# Nanobody design review: a luciferase-like monooxygenase

The target was a luciferase-like monooxygenase from Actinomycetota, possibly a single domain of the protein.

Target sequence: MDFGLVLQTDPPASSVVGLMRRAERNGFRYGWTFDSAVLWQEPFVIYSQILEHTEHLVVGPMVTNPGTRTWEVTASTFATLNDMFGNRTVCGIGRGDSAMRVAGRAPNTLARLGEAIDVIRDLAEGREATVDGKALRIPWIKDGKLPVWMAAYDSAA

Starting nanobody: QVQLVESGGGLVQPGGSLRLSCAASGFTLFKPSSLPMGWFRQAPGQGLEAVAAISADGGSTYYADSVKGRFTISRDNSKNTLYLQMNSLRAEDTAVYYCAAFFYLPSTNTPAILYWGQGTLVTVSS

This is the structural model for those sequences.
């Protein structure tokens, strides 16, 4: 049975990295964090450190959301990590009610979530996607893979 | 914040029984009674092993093959407490037992562990 660990990116960042290294040594397949850049440290910066210091762990947010970053920035961030570290990321995504509330913004709709999932996955895997009426593609991706999982919970807490 | 505190570990002879308890306390966006819960164990020099799990409402259970028929998981949501009844204990059941609260990912049924305790030691020895 595969299982994962969900952490807050509470400082210091070295403790988060250390826990993820320990999780990998103890048989965890996945190392996830919340994505609430006001409540805790910005997680994608931390993912590069986790991936650098682990060998097989699959890392990502559980969950991110379509509202706090543009979709092409989210896709490019995952694609960059996957290029650097060998397709070892997963995008857990939800509406982001808690993270949006902390940032003082309205929650995302389910329709916007569905659109974001398709765009982020297509862009991060090197396919063309339409964002705001414009066709976009990330041209340096060769064989990127990004699992995008819609979580049952909004876990930004 | 949520805390999980295990108790009930100790030294027991082979064939004996122990009952582990896990008290959940604190508050968060995820209440303990709204999450699946389970027991994991780590024997000396080994990785973590999932032992048993129970759904949030208590209606569904899972057991590792190594413990099936000997261990019973249960929960009392009015007390925010998880239990593991361990019968017919064997030397290979010696481990630190951890209580965990988690959710299942919809697409893979992978447990995503949100909270876990400090563990309680169970030693099965003559």
């Amino acid at each position: 049975m595969d299982f994962g660990l969900v952490l807050q990116t509470d400082p210091p960042a070295s403790s988060v990295v250390g826990l993820m290294r320990r999780a990998e040594r103890n048989g965890f397949r996945y190392g996830w964090t919340f994505d609430s850049a006001v409540l805790w440290q910005e997680p994608f910066v931390i993912y590069s450190q986790i991936l650098e210091h682990t060998e097989h762990l699959v890392v990502g947010p559980m969950v991110t959301n379509p509202g706090t970053r543009t979709w092409e920035v989210t896709a490019s961030t995952f694609a960059t990590l996957n290029d650097m570290f060998g397709n070892r990321t997963v995008c857990g995504i939800g509406r982001g009610d808690s993270a949006m509330r902390v940032a003082g913004r309205a929650p995302n709709t389910l329709a916007r979530l569905g659109e974001a999932i398709d765009v982020i996955r297509d862009l991060a895997e090197g396919r063309e996607a339409t964002v705001d009426g414009k066709a976009l593609r990330i041209p340096w991706i060769k064989d990127g893979k990004l699992p995008v999982w819609m979580a049952a919970y909004d876990s930004a807490a | 914040q949520v805390q999980l505190v295990e108790s009930g570990g100790g030294l027991v002879q082979p064939g004996g029984s122990l009952r582990l308890s896990c008290a959940a306390s604190g508050f968060t966006l995820f209440k303990p009674s709204s999450l699946p819960m389970g027991w994991f164990r780590q024997a000396p020099g080994q990785g973590l092993e999932a032992v048993a799990a129970i759904s949030a409402d208590g209606g569904s259970t899972y057991y590792a093959d190594s413990v099936k028929g000997r261990f019973t998981i249960s929960r009392d949501n009015s007390k925010n407490t998880l239990y593991l009844q361990m019968n017919s204990l064997r030397a290979e059941d010696t481990a630190v037992y951890y209580c965990a609260a988690f959710f299942y990912l919809p697409s893979t049924n992978t447990p995503a562990i949100l909270y876990w305790g400090q563990g309680t030691l169970v030693t099965v020895s003559s």

The target site comprised strand residues D2 through V6, Y30, W32 and W149, and loop residues M1, F28, F34 and M62. Both chains are numbered sequentially, without an antibody scheme.

In the starting binder, CDR3 residues P111 and I113 made backbone hydrogen bonds to the target's first strand, while framework residues F40 and L48 covered target F3. Each round was compared with the reference, the best design up to that point. All structures and binding outcomes were computer predictions, not measurements.

## Round 1: P36->I and P106->W

Together, P36->I in CDR1 and P106->W in CDR3 were predicted to be neutral and were not kept. Binder position 36 had no consistent contact either way, while tryptophan gave up proline's packing against target A151 and A152. The binder shifted, bringing its L29 and F30 onto target F34, perhaps in compensation.

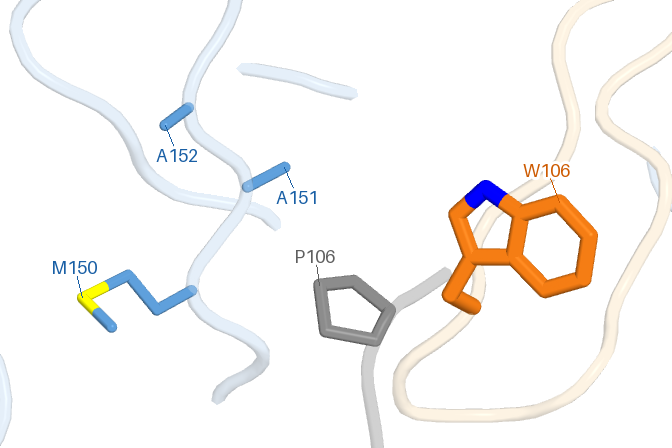
P106->W, with the old side chain gray, the new one orange and target M150, A151 and A152 blue. Each close-up shows one of several predicted models, with close polar atoms joined by dashes; some don't hold up in repeat predictions, and the text doesn't count them.

## Round 2: A112->V

The CDR3 replacement A112->V was predicted to diminish binding sharply. Alanine had rested against target W32; with valine, the binder could not be placed reliably. A side chain branching so near the backbone may have crowded this spot.

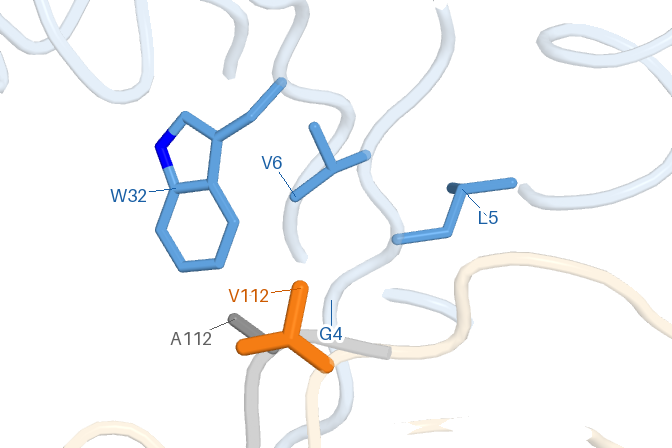
A112->V with target G4, L5, V6 and W32.

## Round 3: L35->M and F103->L

Combining L35->M in CDR1 with F103->L in CDR3 came out far behind in the prediction. Neither residue at binder position 35 engaged the target steadily. At 103, leucine kept target Y153 but lost target M62. An aromatic ring may have mattered there, though neither replacement was tested alone.

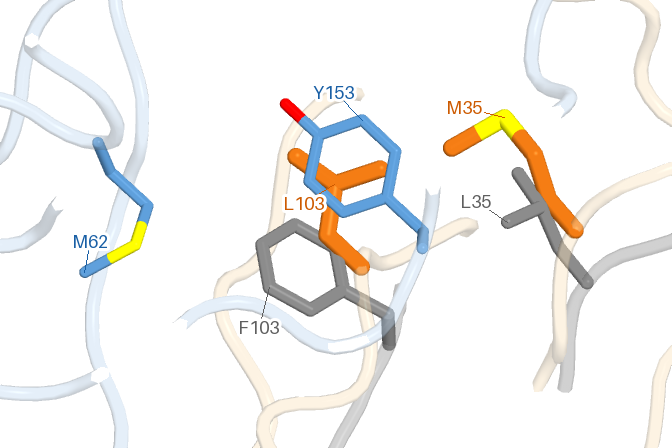
F103->L and L35->M with target M62 and Y153.

## Round 4: L35->W

With L35->W, the design was expected to be a weaker binder. Leucine had lacked a steady partner, and the bulkier tryptophan only grazed target Y153, while binder W116 picked up target R22. These contacts did not explain the decline.

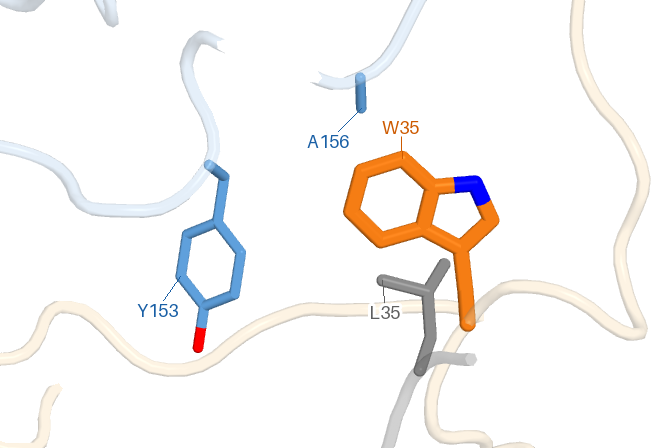
L35->W with target Y153 and A156.

## Round 5: L105->M and T110->V

The CDR3 pair L105->M and T110->V was predicted to boost binding and entered the reference. Their partners stayed the same: target W32, M62 and W149 for position 105, and target F3 and Y30 for 110. Flexible methionine, or valine's methyl in place of a hydroxyl, may have suited this largely aromatic surface better.

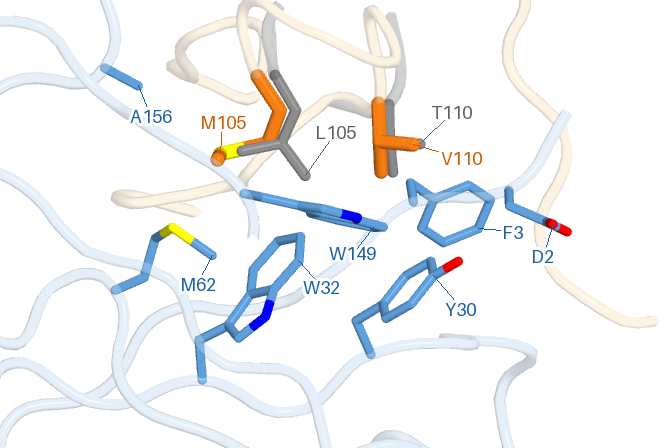
T110->V and L105->M with target F3, Y30, W32, M62 and W149.

## Round 6: I113->M

I113->M in CDR3 was predicted to be deleterious. Methionine retained the backbone bonds to target G4 and V6 and extended its packing from target F28 to F3 and L5. However, binder L48 lost its backbone bond to target N26, and contacts with target M1 and S155 lapsed elsewhere. The longer side chain may have nudged the binder out of position.

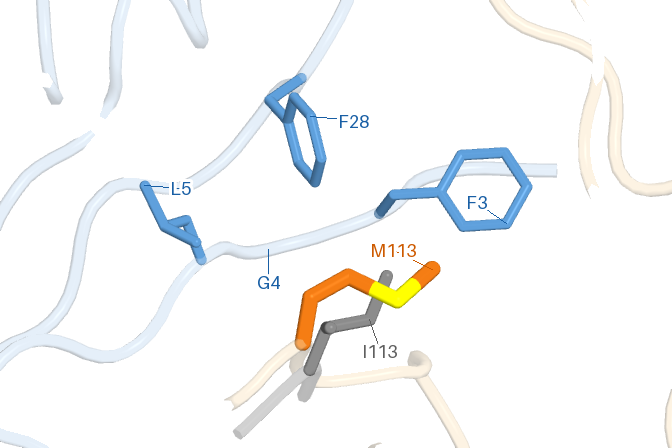
I113->M with target F3, G4, L5 and F28.

## Round 7: P106->M and V110->K

P106->M with V110->K was expected to give a much weaker binder. Proline had only brushed target M150 and A151, whereas valine had lain against target F3 and Y30. No dependable complex emerged afterward. Placing a charge among aromatic rings was a plausible but unisolated cause.

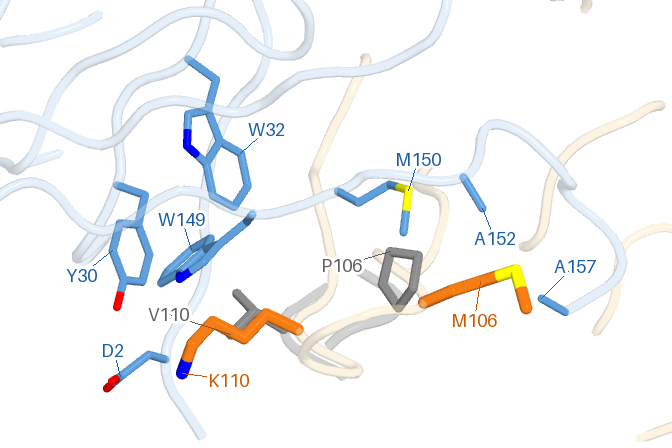
V110->K and P106->M with target D2, Y30, W32, W149 and M150.

## Round 8: I113->R and L114->F

The adjacent CDR3 replacements I113->R and L114->F were predicted to be strongly deleterious. The original side chains had covered target F28 and V6, respectively, and the variant had no trustworthy docked arrangement. Arginine's charge or phenylalanine's bulk may have disrupted the strand pairing.

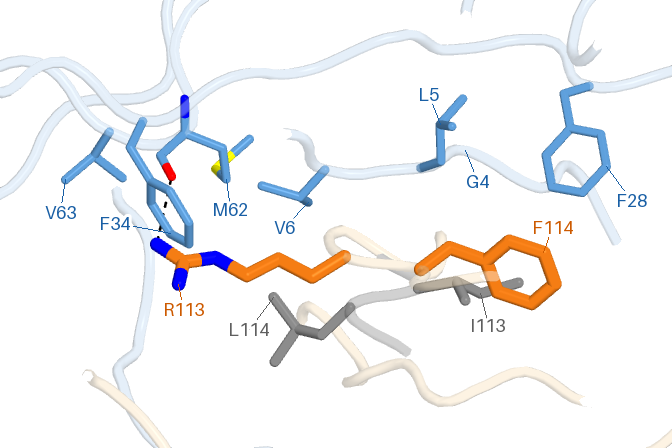
I113->R and L114->F with target G4, L5, V6, F28 and F34.

## Round 9: S107->D

S107->D in CDR3 came out level in the prediction and was not retained. A glancing contact moved from target W149 to M150, while other binder residues gained target A151, A152 and Y153 and lost S155. The position seemed peripheral enough to tolerate a charge.

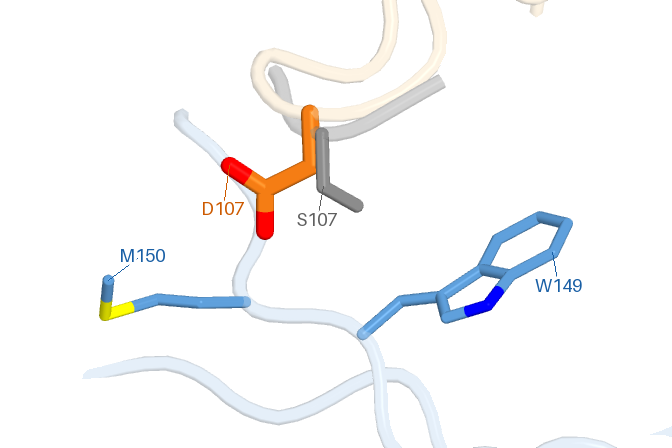
S107->D with target W149 and M150.

## Round 10: F30->Y

Predicted binding was essentially unchanged by F30->Y in CDR1, so the reference stood. The hydroxylated ring lost contact with target S155, while binder P106 settled against target A151 and A152. The lost contact appeared dispensable.

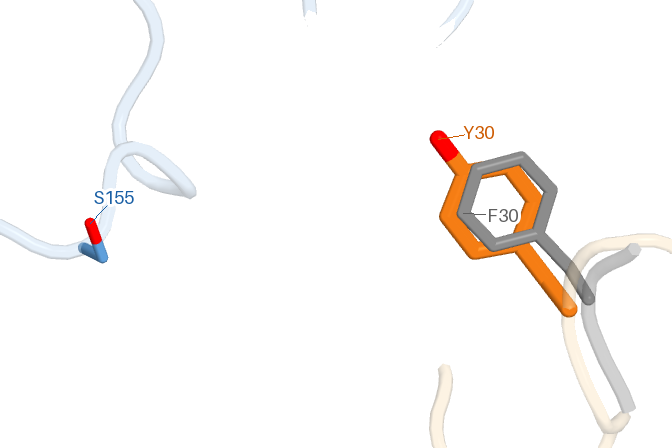
Binder F30->Y with target S155.

## Round 11: P111->V

P111->V in CDR3 came out ahead in the prediction and was carried forward. Valine preserved the packing against target M1 and F3 and the backbone bond to target G4. It added a backbone bond to target D2, as did binder N109. Unlike proline, valine has an amide hydrogen to donate, which probably extended the strand pairing and outweighed contacts lost elsewhere, including with target N26.

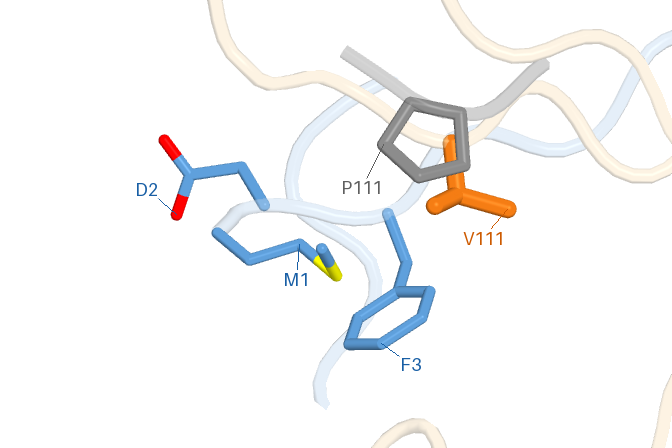
P111->V with target M1, D2 and F3.

## Round 12: Y104->S

Y104->S in CDR3 was predicted to diminish binding. Tyrosine's faint contact with target M1 disappeared, and binder F30 left target A156. With so little direct contact, the ring may instead have supported the loop's shape.

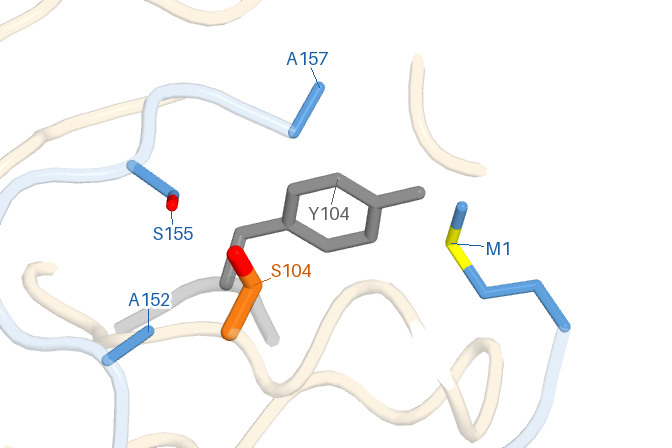
Y104->S with target M1, A152, S155 and A157.

## Round 13: T108->F and V110->R

The CDR3 combination T108->F and V110->R fell far behind in the prediction. Phenylalanine stayed on target W149, and arginine kept valine's partners while adding a hydrogen bond to target Y30. Amid other rearrangements, binder M105 lost target W149 and binder N109 lost target M1. Added bulk or partly buried charge may have cost more than new bonds returned.

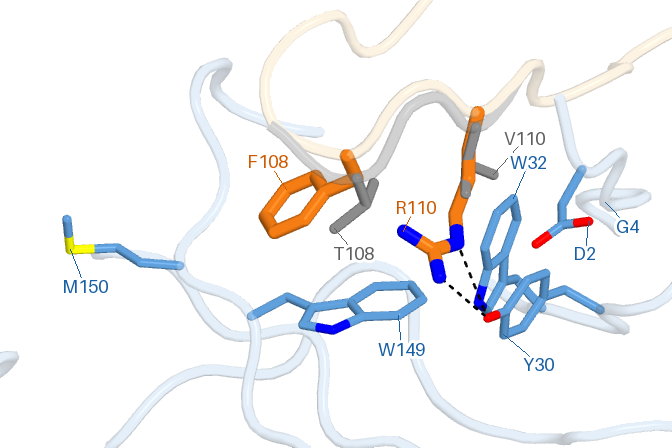
V110->R and T108->F with target D2, Y30, W32 and W149.

## Round 14: P36->K

P36->K in CDR1 was predicted to be beneficial and joined the reference. Neither proline nor lysine touched the target consistently, and binder F30 lost its contact with target A156. The contacts left this gain unexplained.

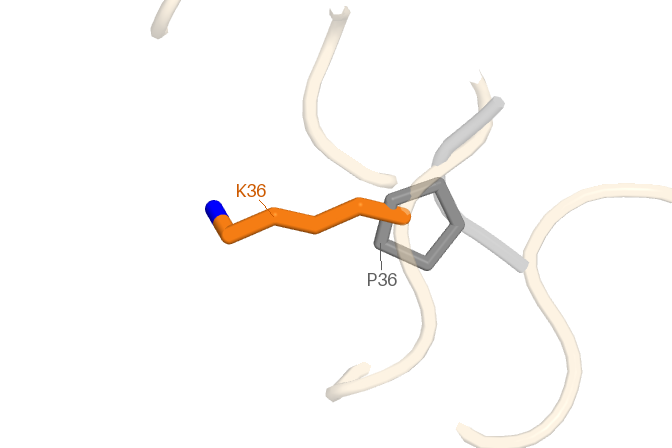
P36->K, with no target residue near enough to be drawn.

## Round 15: F103->W and A112->S

With F103->W and A112->S, the design was expected to be a stronger binder and became the reference. The larger ring exchanged target Y153 for the hydrophobic V6 and F34. Serine hydrogen-bonded to target W32, where alanine had only packed, although binder M105 and V110 lost that residue. Either replacement, or both, could have supplied the gain.

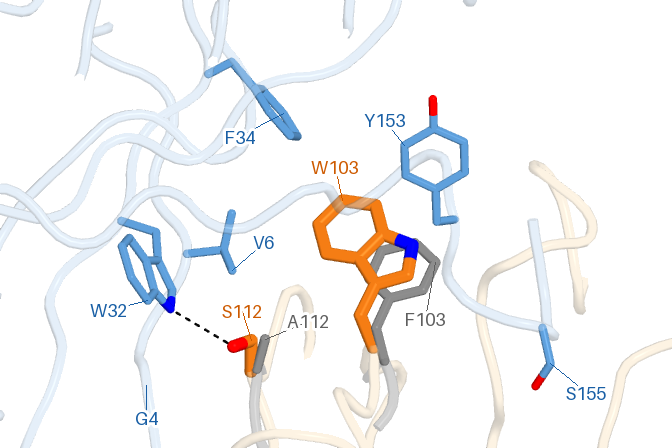
F103->W and A112->S with target V6, W32, F34 and Y153.

## Round 16: T108->D and S112->D

T108->D together with S112->D came out behind in the prediction. Binder position 108 still met target W149, and 112 kept a hydrogen bond to target W32 while adding packing. Stripping water from carboxylates beside these rings may have been costly.

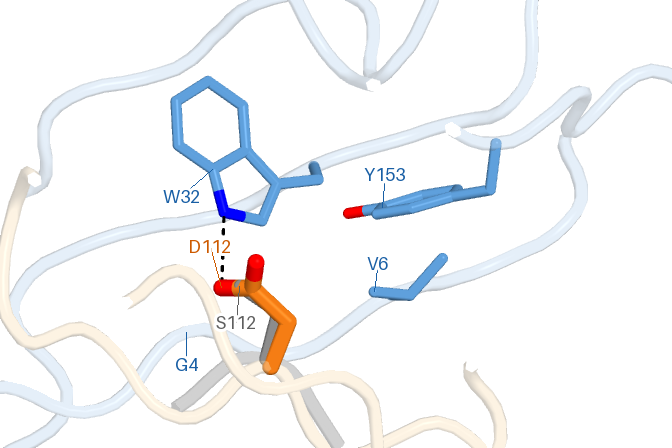
S112->D with target G4, V6, W32 and Y153.

## Round 17: M105->Q

M105->Q was predicted to be neutral, and methionine stayed. The polar glutamine lost target M62 and only skimmed target W149, suggesting that this packing contributed little by then.

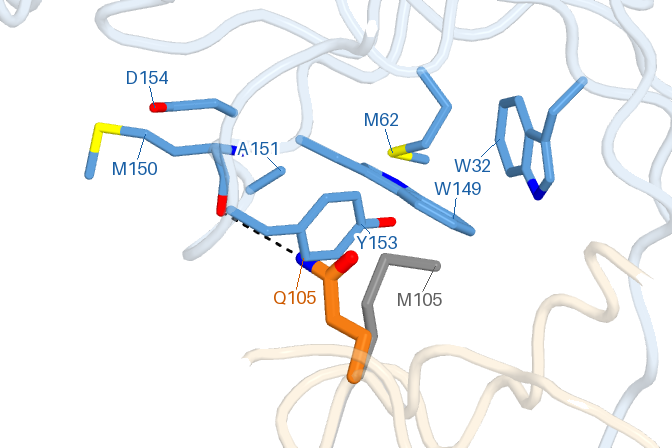
M105->Q with target W32, M62 and W149.

## What the predictions favored

The best design came from round 15 and was predicted to bind far better than the start. It carried P36->K, F103->W, L105->M, T110->V, P111->V and A112->S.

Final nanobody: QVQLVESGGGLVQPGGSLRLSCAASGFTLFKPSSLKMGWFRQAPGQGLEAVAAISADGGSTYYADSVKGRFTISRDNSKNTLYLQMNSLRAEDTAVYYCAAFWYMPSTNVVSILYWGQGTLVTVSS

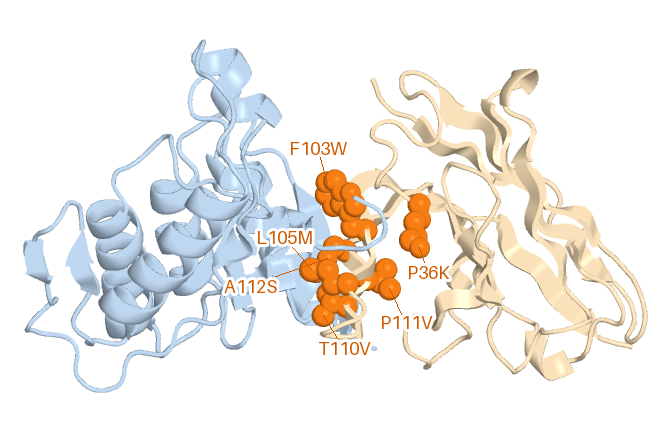
The final complex, with the target pale blue, the binder pale orange and the replaced side chains as orange spheres.

The predictions favored a CDR3 that paired with the target's first strand, through backbone bonds from binder N109, V111 and I113 to target D2, G4 and V6. Valine outperformed proline at 111, and isoleucine outperformed methionine at 113. Hydrophobic side chains surrounded this pairing: binder F40 and L48 on target F3, binder V110 on target Y30 and W149, and binder W103 and L114 on target V6 and F34. A small hydroxyl side chain at 112 suited target W32. Support for binder W103, V110 and S112 came only from paired replacements.

Elsewhere on the binder, lysine was favored at 36 and tyrosine over serine at 104, while 30, 105 and 107 tolerated the polar alternatives tried. The predictions argued against tryptophan at 35, valine at 112, the combination of methionine at 35 with leucine at 103 and, on paired evidence, charged side chains at 108, 110, 112 and 113.